# A nanobody against a Vibrio harveyi phage baseplate plug family protein

Target, the phage baseplate plug family protein: MIQRIPIEVLPNQSLEVLLGGRRYSLSIKCIGDSMAITIVRDDVTIIEGLIIPANEPLIPYKYLEDGNFVMRSDGDEIPYYENFGSSVRLLWVSQDELEQVRGSN

Starting nanobody, numbered sequentially along its chain: QVQLVESGGGLAQAGGSLRLSCAASGRTSSIKAMAWFRQPPGKEREFVAAGLTDRPISYYADSVKGRFTISRDNAKNTVYLQMNSLKPEDTAVYYCAAGLRELQYRPESYDYWGQGTQVTVSS

Predicted starting complex, target first:
């Protein structure tokens, strides 16, 4: 399952969401010309202050992965808050969907 | 037509808690987001928290993150704002709003408003 998570055209914002049976707290902040994200899952910080890459899973380690987030960016542009909701969108991808896309060999 | 009725406001001491309620009635099926705004004395209305009606996603202003929680009772078409660790700067008239779009931080983007409930936090 892939789910779009609405985010506003704002340099700083915080949201809480239930995904895949887990409670996430996301904090998105503008740092210079880049966006950074902190991901807390079930009250445990799993990603802190990550400079958000375009089109790559935000949780980089498989042992932490139970679903993942991707900041989808058209043309591989560096994600920036002025483009949230248009060329830049935050997606949740379920673990089942990730495994299907990656192939199980 | 959607009508919103707030309740639960009142006086609290710093460090205390209050829970606000907002009951929605009328043609509520088109509502995509419900939000709380507040207007401190002599200031403009400001965003507090919002929740989507069809997904478990909630949004918070930095000033209330970690202290306030928005929640929803689908059976009653009611949204709540649990306010913990209250501070004197939380003193304001609190307004419930409902909108036809998913996420809007600006008050002018909300289509329906309640009459407001006063929250006063003394030191």

Every structure and binding outcome here came from prediction, and nothing was measured.

## CDR3 beside the target's Glu8

The first variant combined Leu103→Lys and Ser109→Tyr in the binder's CDR3, and it ranked better than the start. Leu103 had rested against the target loop at Pro6, Ile7 and Glu8, while Ser109 had made no lasting contact. Both new side chains only grazed Glu8, although a positive lysine may have suited that acidic neighbour. Binder Gln104 also gained packing and a backbone hydrogen bond with Glu8, and binder Asp62 bonded to target Ser14. The two edits, never separated, were carried forward in the current lead.

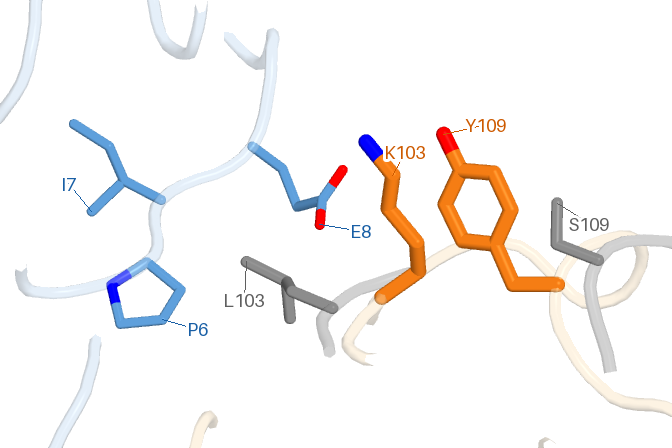
Leu103→Lys and Ser109→Tyr near target Pro6, Ile7 and Glu8, with old side chains gray, new ones orange and target residues blue. These views use one predicted model apiece and draw its polar contacts as dashes; a bond that most other predictions lack is treated as absent in the text.

## CDR2 and its CDR3 neighbours along the target's loop and strands

Arg55→Ile in CDR2 scored level with the current lead and was not kept. The binder's arginine had hydrogen-bonded to the backbone of target Arg4 and leaned on Pro6, whereas isoleucine retained only the packing. Contacts elsewhere were both gained and lost, and may have balanced out.

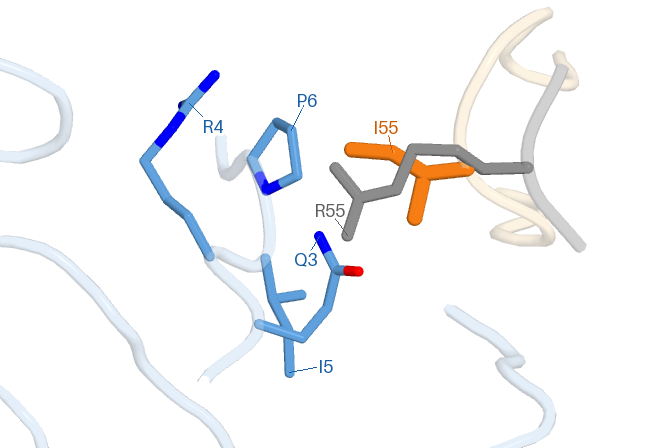
Arg55→Ile beside target Gln3, Arg4, Ile5 and Pro6.

Tyr59→Phe ranked far worse than the current lead. The binder's tyrosine had set its ring against target Pro6 and Leu15 and hydrogen-bonded to the Pro6 backbone. With phenylalanine, the nanobody could not be placed reliably. Since only a hydroxyl was removed, that bond probably helped anchor this arrangement.

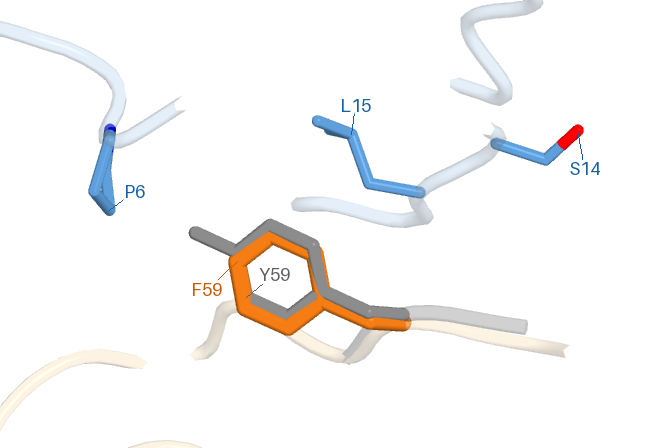
Tyr59→Phe among target Pro6, Ser14 and Leu15.

Together, Ile57→Ser in CDR2 and Tyr105→Leu in CDR3 were expected to reduce affinity sharply. Binder Ile57 had lain against target Val17, while binder Tyr105 had covered target Glu8, Leu10 and Gln13 and bonded to the Ser14 backbone. No dependable complex emerged. Both edits shrank a packing surface, so either could have been responsible.

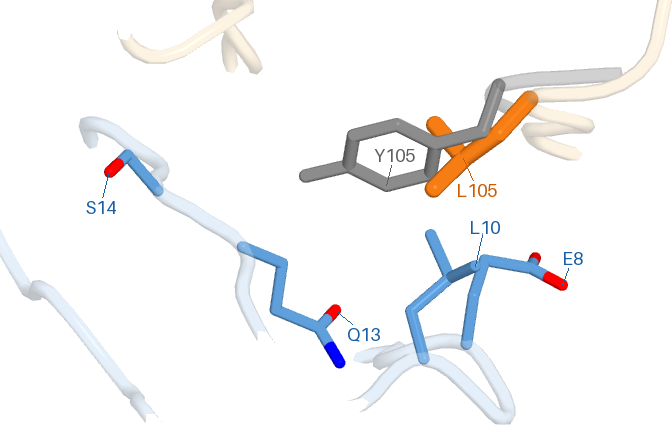
Tyr105→Leu near target Glu8, Leu10, Gln13 and Ser14, with the variant laid onto the earlier design's pose.

A variant carrying Tyr59→Arg and Tyr105→Leu underperformed heavily in silico. Its position on the target was uncertain. Each binder tyrosine had supplied a flat ring and a hydrogen bond to the target backbone, a combination that flexible arginine and branched leucine would struggle to reproduce. Their separate costs remained unknown.

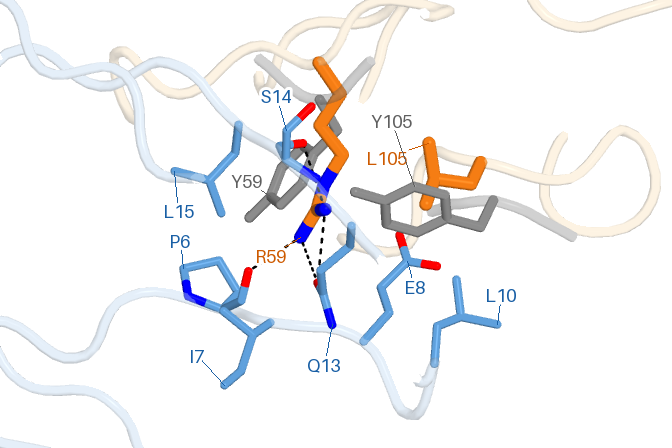
Tyr59→Arg and Tyr105→Leu with target residues including Pro6, Glu8, Leu10 and Leu15.

Ile57→Phe with Tyr105→Phe ranked alongside the current lead, which stayed in place. Binder Phe57 reached beyond target Val17 to Ile5, Pro6 and Leu19. Binder Phe105 preserved the ring's packing but lacked the bond to target Ser14. The salt bridge from binder Glu102 to target Arg4 also disappeared, as did the packing of binder Gln104 against target Glu8. Broader hydrophobic contact may have offset these losses.

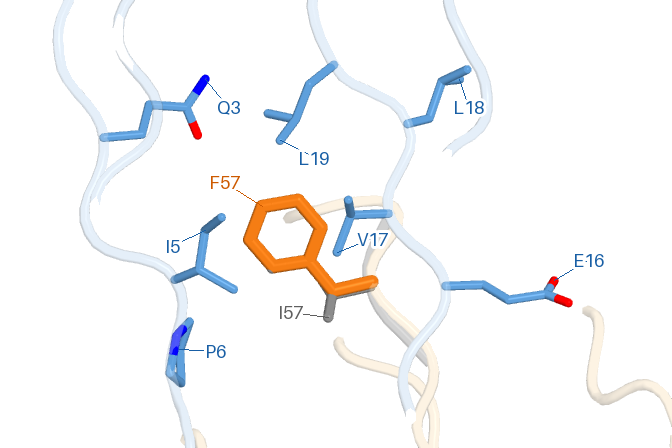
Ile57→Phe with target residues including Ile5, Pro6, Val17 and Leu19.

The pair Ile57→Leu and Gln104→Arg scored far below the current lead. The original binder residues had touched target Val17 and Glu8, respectively, but the variant had no trustworthy placement. Leucine branches farther from the backbone than isoleucine and might have fitted poorly, although this variant alone could not single out either edit.

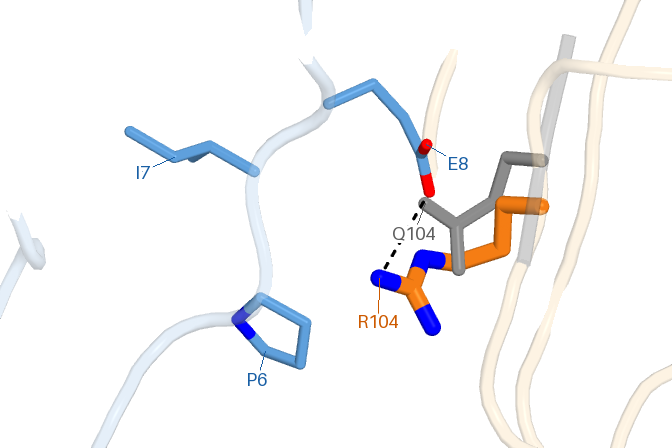
Gln104→Arg beside target Pro6, Ile7 and Glu8.

Pro56→Trp in CDR2 was expected to enhance affinity greatly, and this variant became the current lead. Proline had packed against target Leu18 and shared a backbone hydrogen bond with it, yet tryptophan merely brushed Val17. Binder Ile57 gained contact with target Leu15, while the binder's Asp62 hydrogen bond and Glu102 salt bridge were lost. These contacts did not explain so large a gain. Removing proline's backbone constraint may have let CDR2 settle differently.

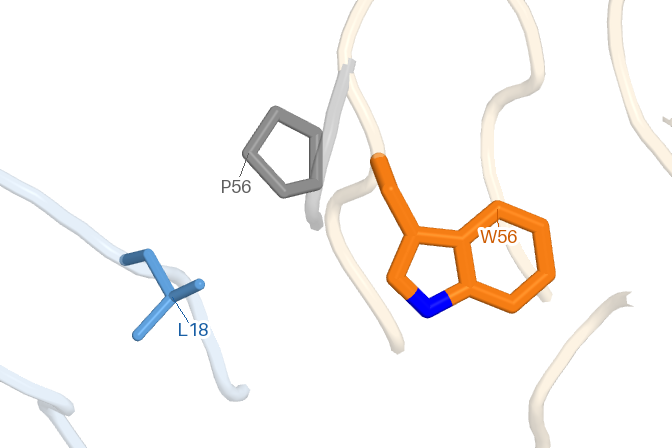
Pro56→Trp near target Leu18.

## CDR3 facing the target's Arg4, Pro6 and Glu8

Glu102→Val ranked worse than the current lead. The binder's glutamate had only skimmed target Pro6 and Glu8, and valine packed against Pro6. That added hydrophobic contact apparently did not make up for removing an acidic, readily solvated side chain.

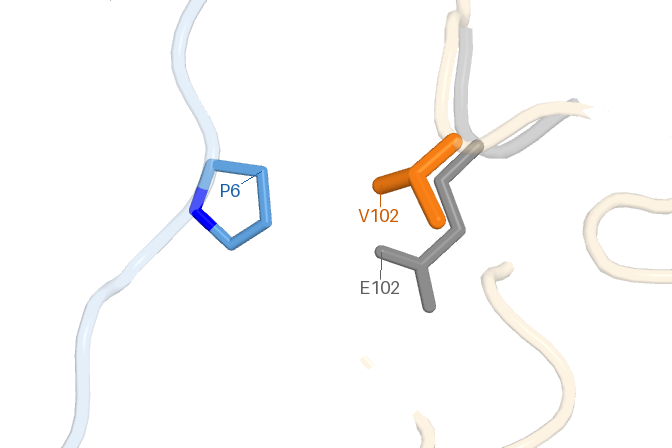
Glu102→Val next to target Pro6.

Combining Glu102→Asp with Gln104→Phe left predicted affinity about unchanged, and neither edit was retained. Binder Asp102 kept the negative charge and formed a salt bridge with target Arg4. Binder Phe104 lay against target Glu8, as glutamine had, and added a backbone hydrogen bond. Possibly cancelling these gains, binder Tyr105 lost its contacts with target Gln13 and Ser14.

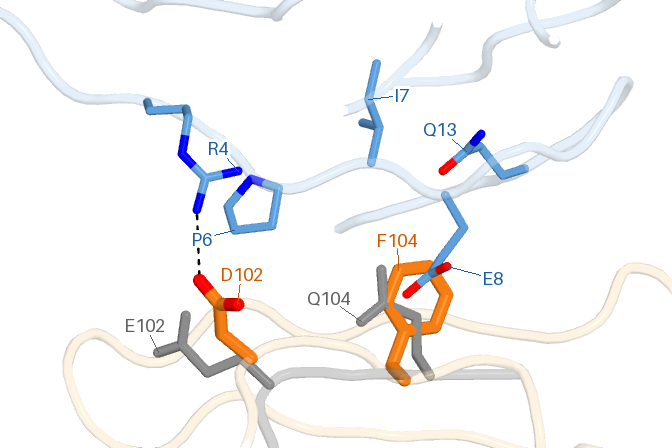
Glu102→Asp and Gln104→Phe with target residues including Arg4, Glu8 and Gln13.

With Glu102→Leu, the design scored far below the current lead. Leucine gave up glutamate's light touch on target Pro6 and Glu8 and found no consistent partner. The edit probably traded a useful charge for a greasy group with nowhere to bury itself.

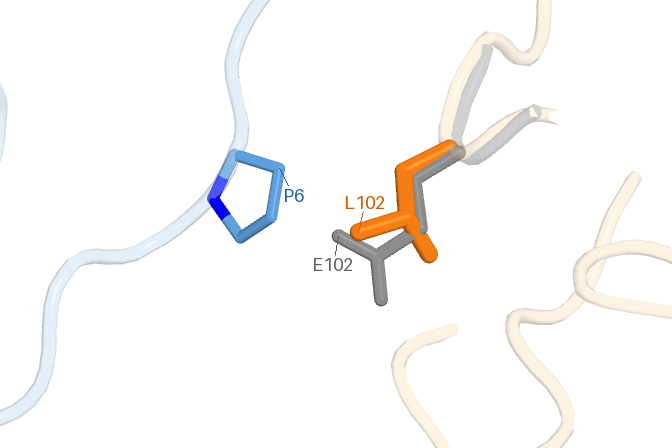
Glu102→Leu near target Pro6.

Lys103→Asn underperformed in silico by a wide margin. Both binder side chains made only glancing contact with target Glu8, and binder Glu102 even regained its salt bridge to target Arg4, so the contacts did not account for the drop. Lysine may have offered a longer-range attraction to Glu8 that neutral asparagine could not.

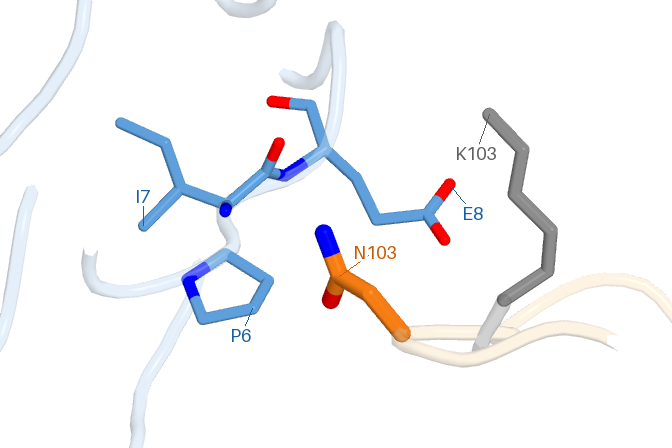
Lys103→Asn beside target Pro6, Ile7 and Glu8.

On its own, Gln104→Arg tied with the current lead and was set aside. Arginine kept glutamine's packing against target Glu8 and added a salt bridge and a backbone hydrogen bond, while binder Glu102 paired with target Arg4. However, binder Tyr105 again let go of target Gln13 and Ser14. The tie cast suspicion on Ile57→Leu in the earlier pair, though that variant had lacked Trp56.

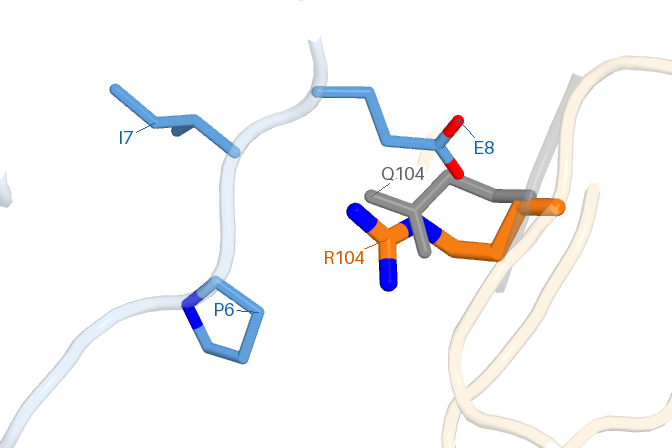
Gln104→Arg with target Pro6, Ile7 and Glu8.

## Binder residues around the target's Pro6 and Glu16

Leu52→Met and Tyr59→Phe, both in CDR2, together ranked about even with the current lead and were not adopted. Methionine kept leucine's contact with target Pro6, but the nanobody shifted. Binder Phe59, lacking tyrosine's hydrogen bond, lay against target Ile5, Pro6 and Val17. Binder Ser58 lost its backbone pairing with target Glu16, while binder Arg55 and Trp56 formed new bonds to target Ile2 and Gln3, respectively. Met52, Trp56 or both may have permitted an arrangement that could do without the hydroxyl.

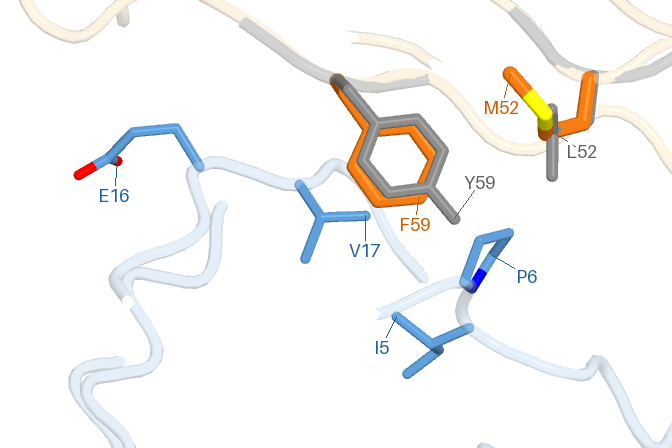
Leu52→Met and Tyr59→Phe near target Ile5, Pro6, Glu16 and Val17, with the old binder laid onto the new pose.

Ile57→Gln plus Ser58→Arg was expected to reduce affinity severely. Binder Ile57 had covered target Leu15 and Val17, and binder Ser58 had hydrogen-bonded to the target's Glu16 backbone. The variant yielded no convincing complex. A polar amide on that hydrophobic patch, a bulky arginine beside the paired backbones, or both could have disrupted the fit.

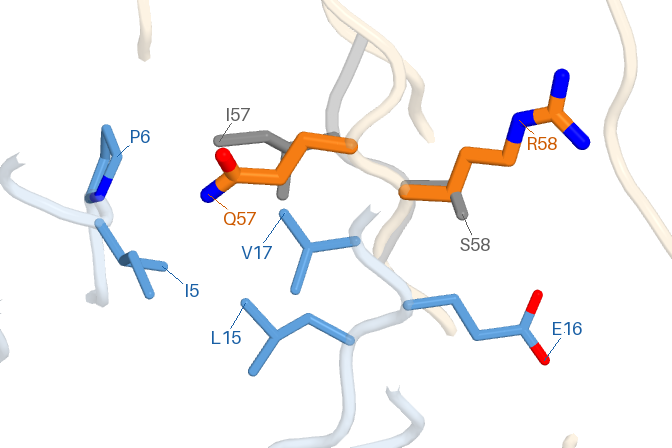
Ile57→Gln and Ser58→Arg with target residues including Leu15, Glu16 and Val17.

Back in CDR3, Glu102→Arg ranked far worse than the current lead. Where glutamate had skimmed target Pro6 and Glu8, arginine only grazed Pro6. So small a change in contacts explained little, but the reversed charge may have repelled target Arg4.

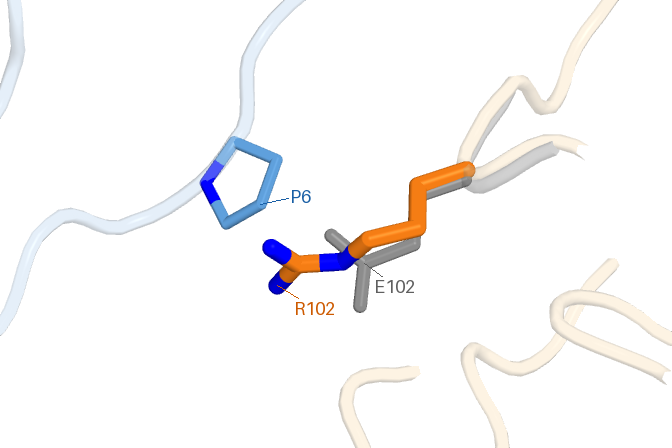
Glu102→Arg near target Pro6.

## The whole interface

The best design overall carried Pro56→Trp, Leu103→Lys and Ser109→Tyr. It ranked far better than the start, and its interface was predicted with confidence.

Final nanobody: QVQLVESGGGLAQAGGSLRLSCAASGRTSSIKAMAWFRQPPGKEREFVAAGLTDRWISYYADSVKGRFTISRDNAKNTVYLQMNSLKPEDTAVYYCAAGLREKQYRPEYYDYWGQGTQVTVSS

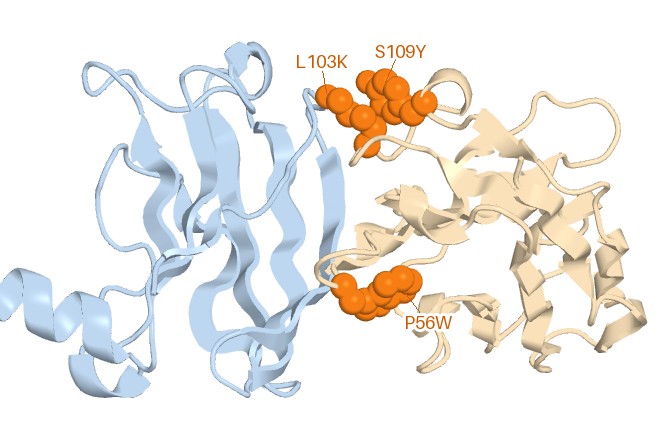
The final complex, with the target pale blue, the binder pale orange and side chains that differ from the start as orange spheres.

The predictions favored a binder that paired its backbone with the target strand, through Ser58 to target Glu16 and framework Tyr60 to target Ser14, which binder Lys65 also held. Binder Leu52, Ile57 and Tyr59 covered the hydrophobic patch of target Pro6, Leu15 and Val17, while binder Tyr105 spread across target Glu8, Leu10 and Gln13.

On the binder, the preferred side chains were tryptophan over proline at 56, an acid at 102 and lysine over asparagine at 103, even though all three touched the target only lightly in the final model. Paired edits suggested isoleucine or phenylalanine at 57, a small residue at 58 and an aromatic ring at 105. Tyrosine was the safer choice at 59, since phenylalanine held level only in a shifted arrangement, while 55 and 104 tolerated change without benefit. The predictions argued against hydrophobic or positive residues at 102 and, less certainly, against polar residues or leucine at 57 and loss of the ring at 59 or 105.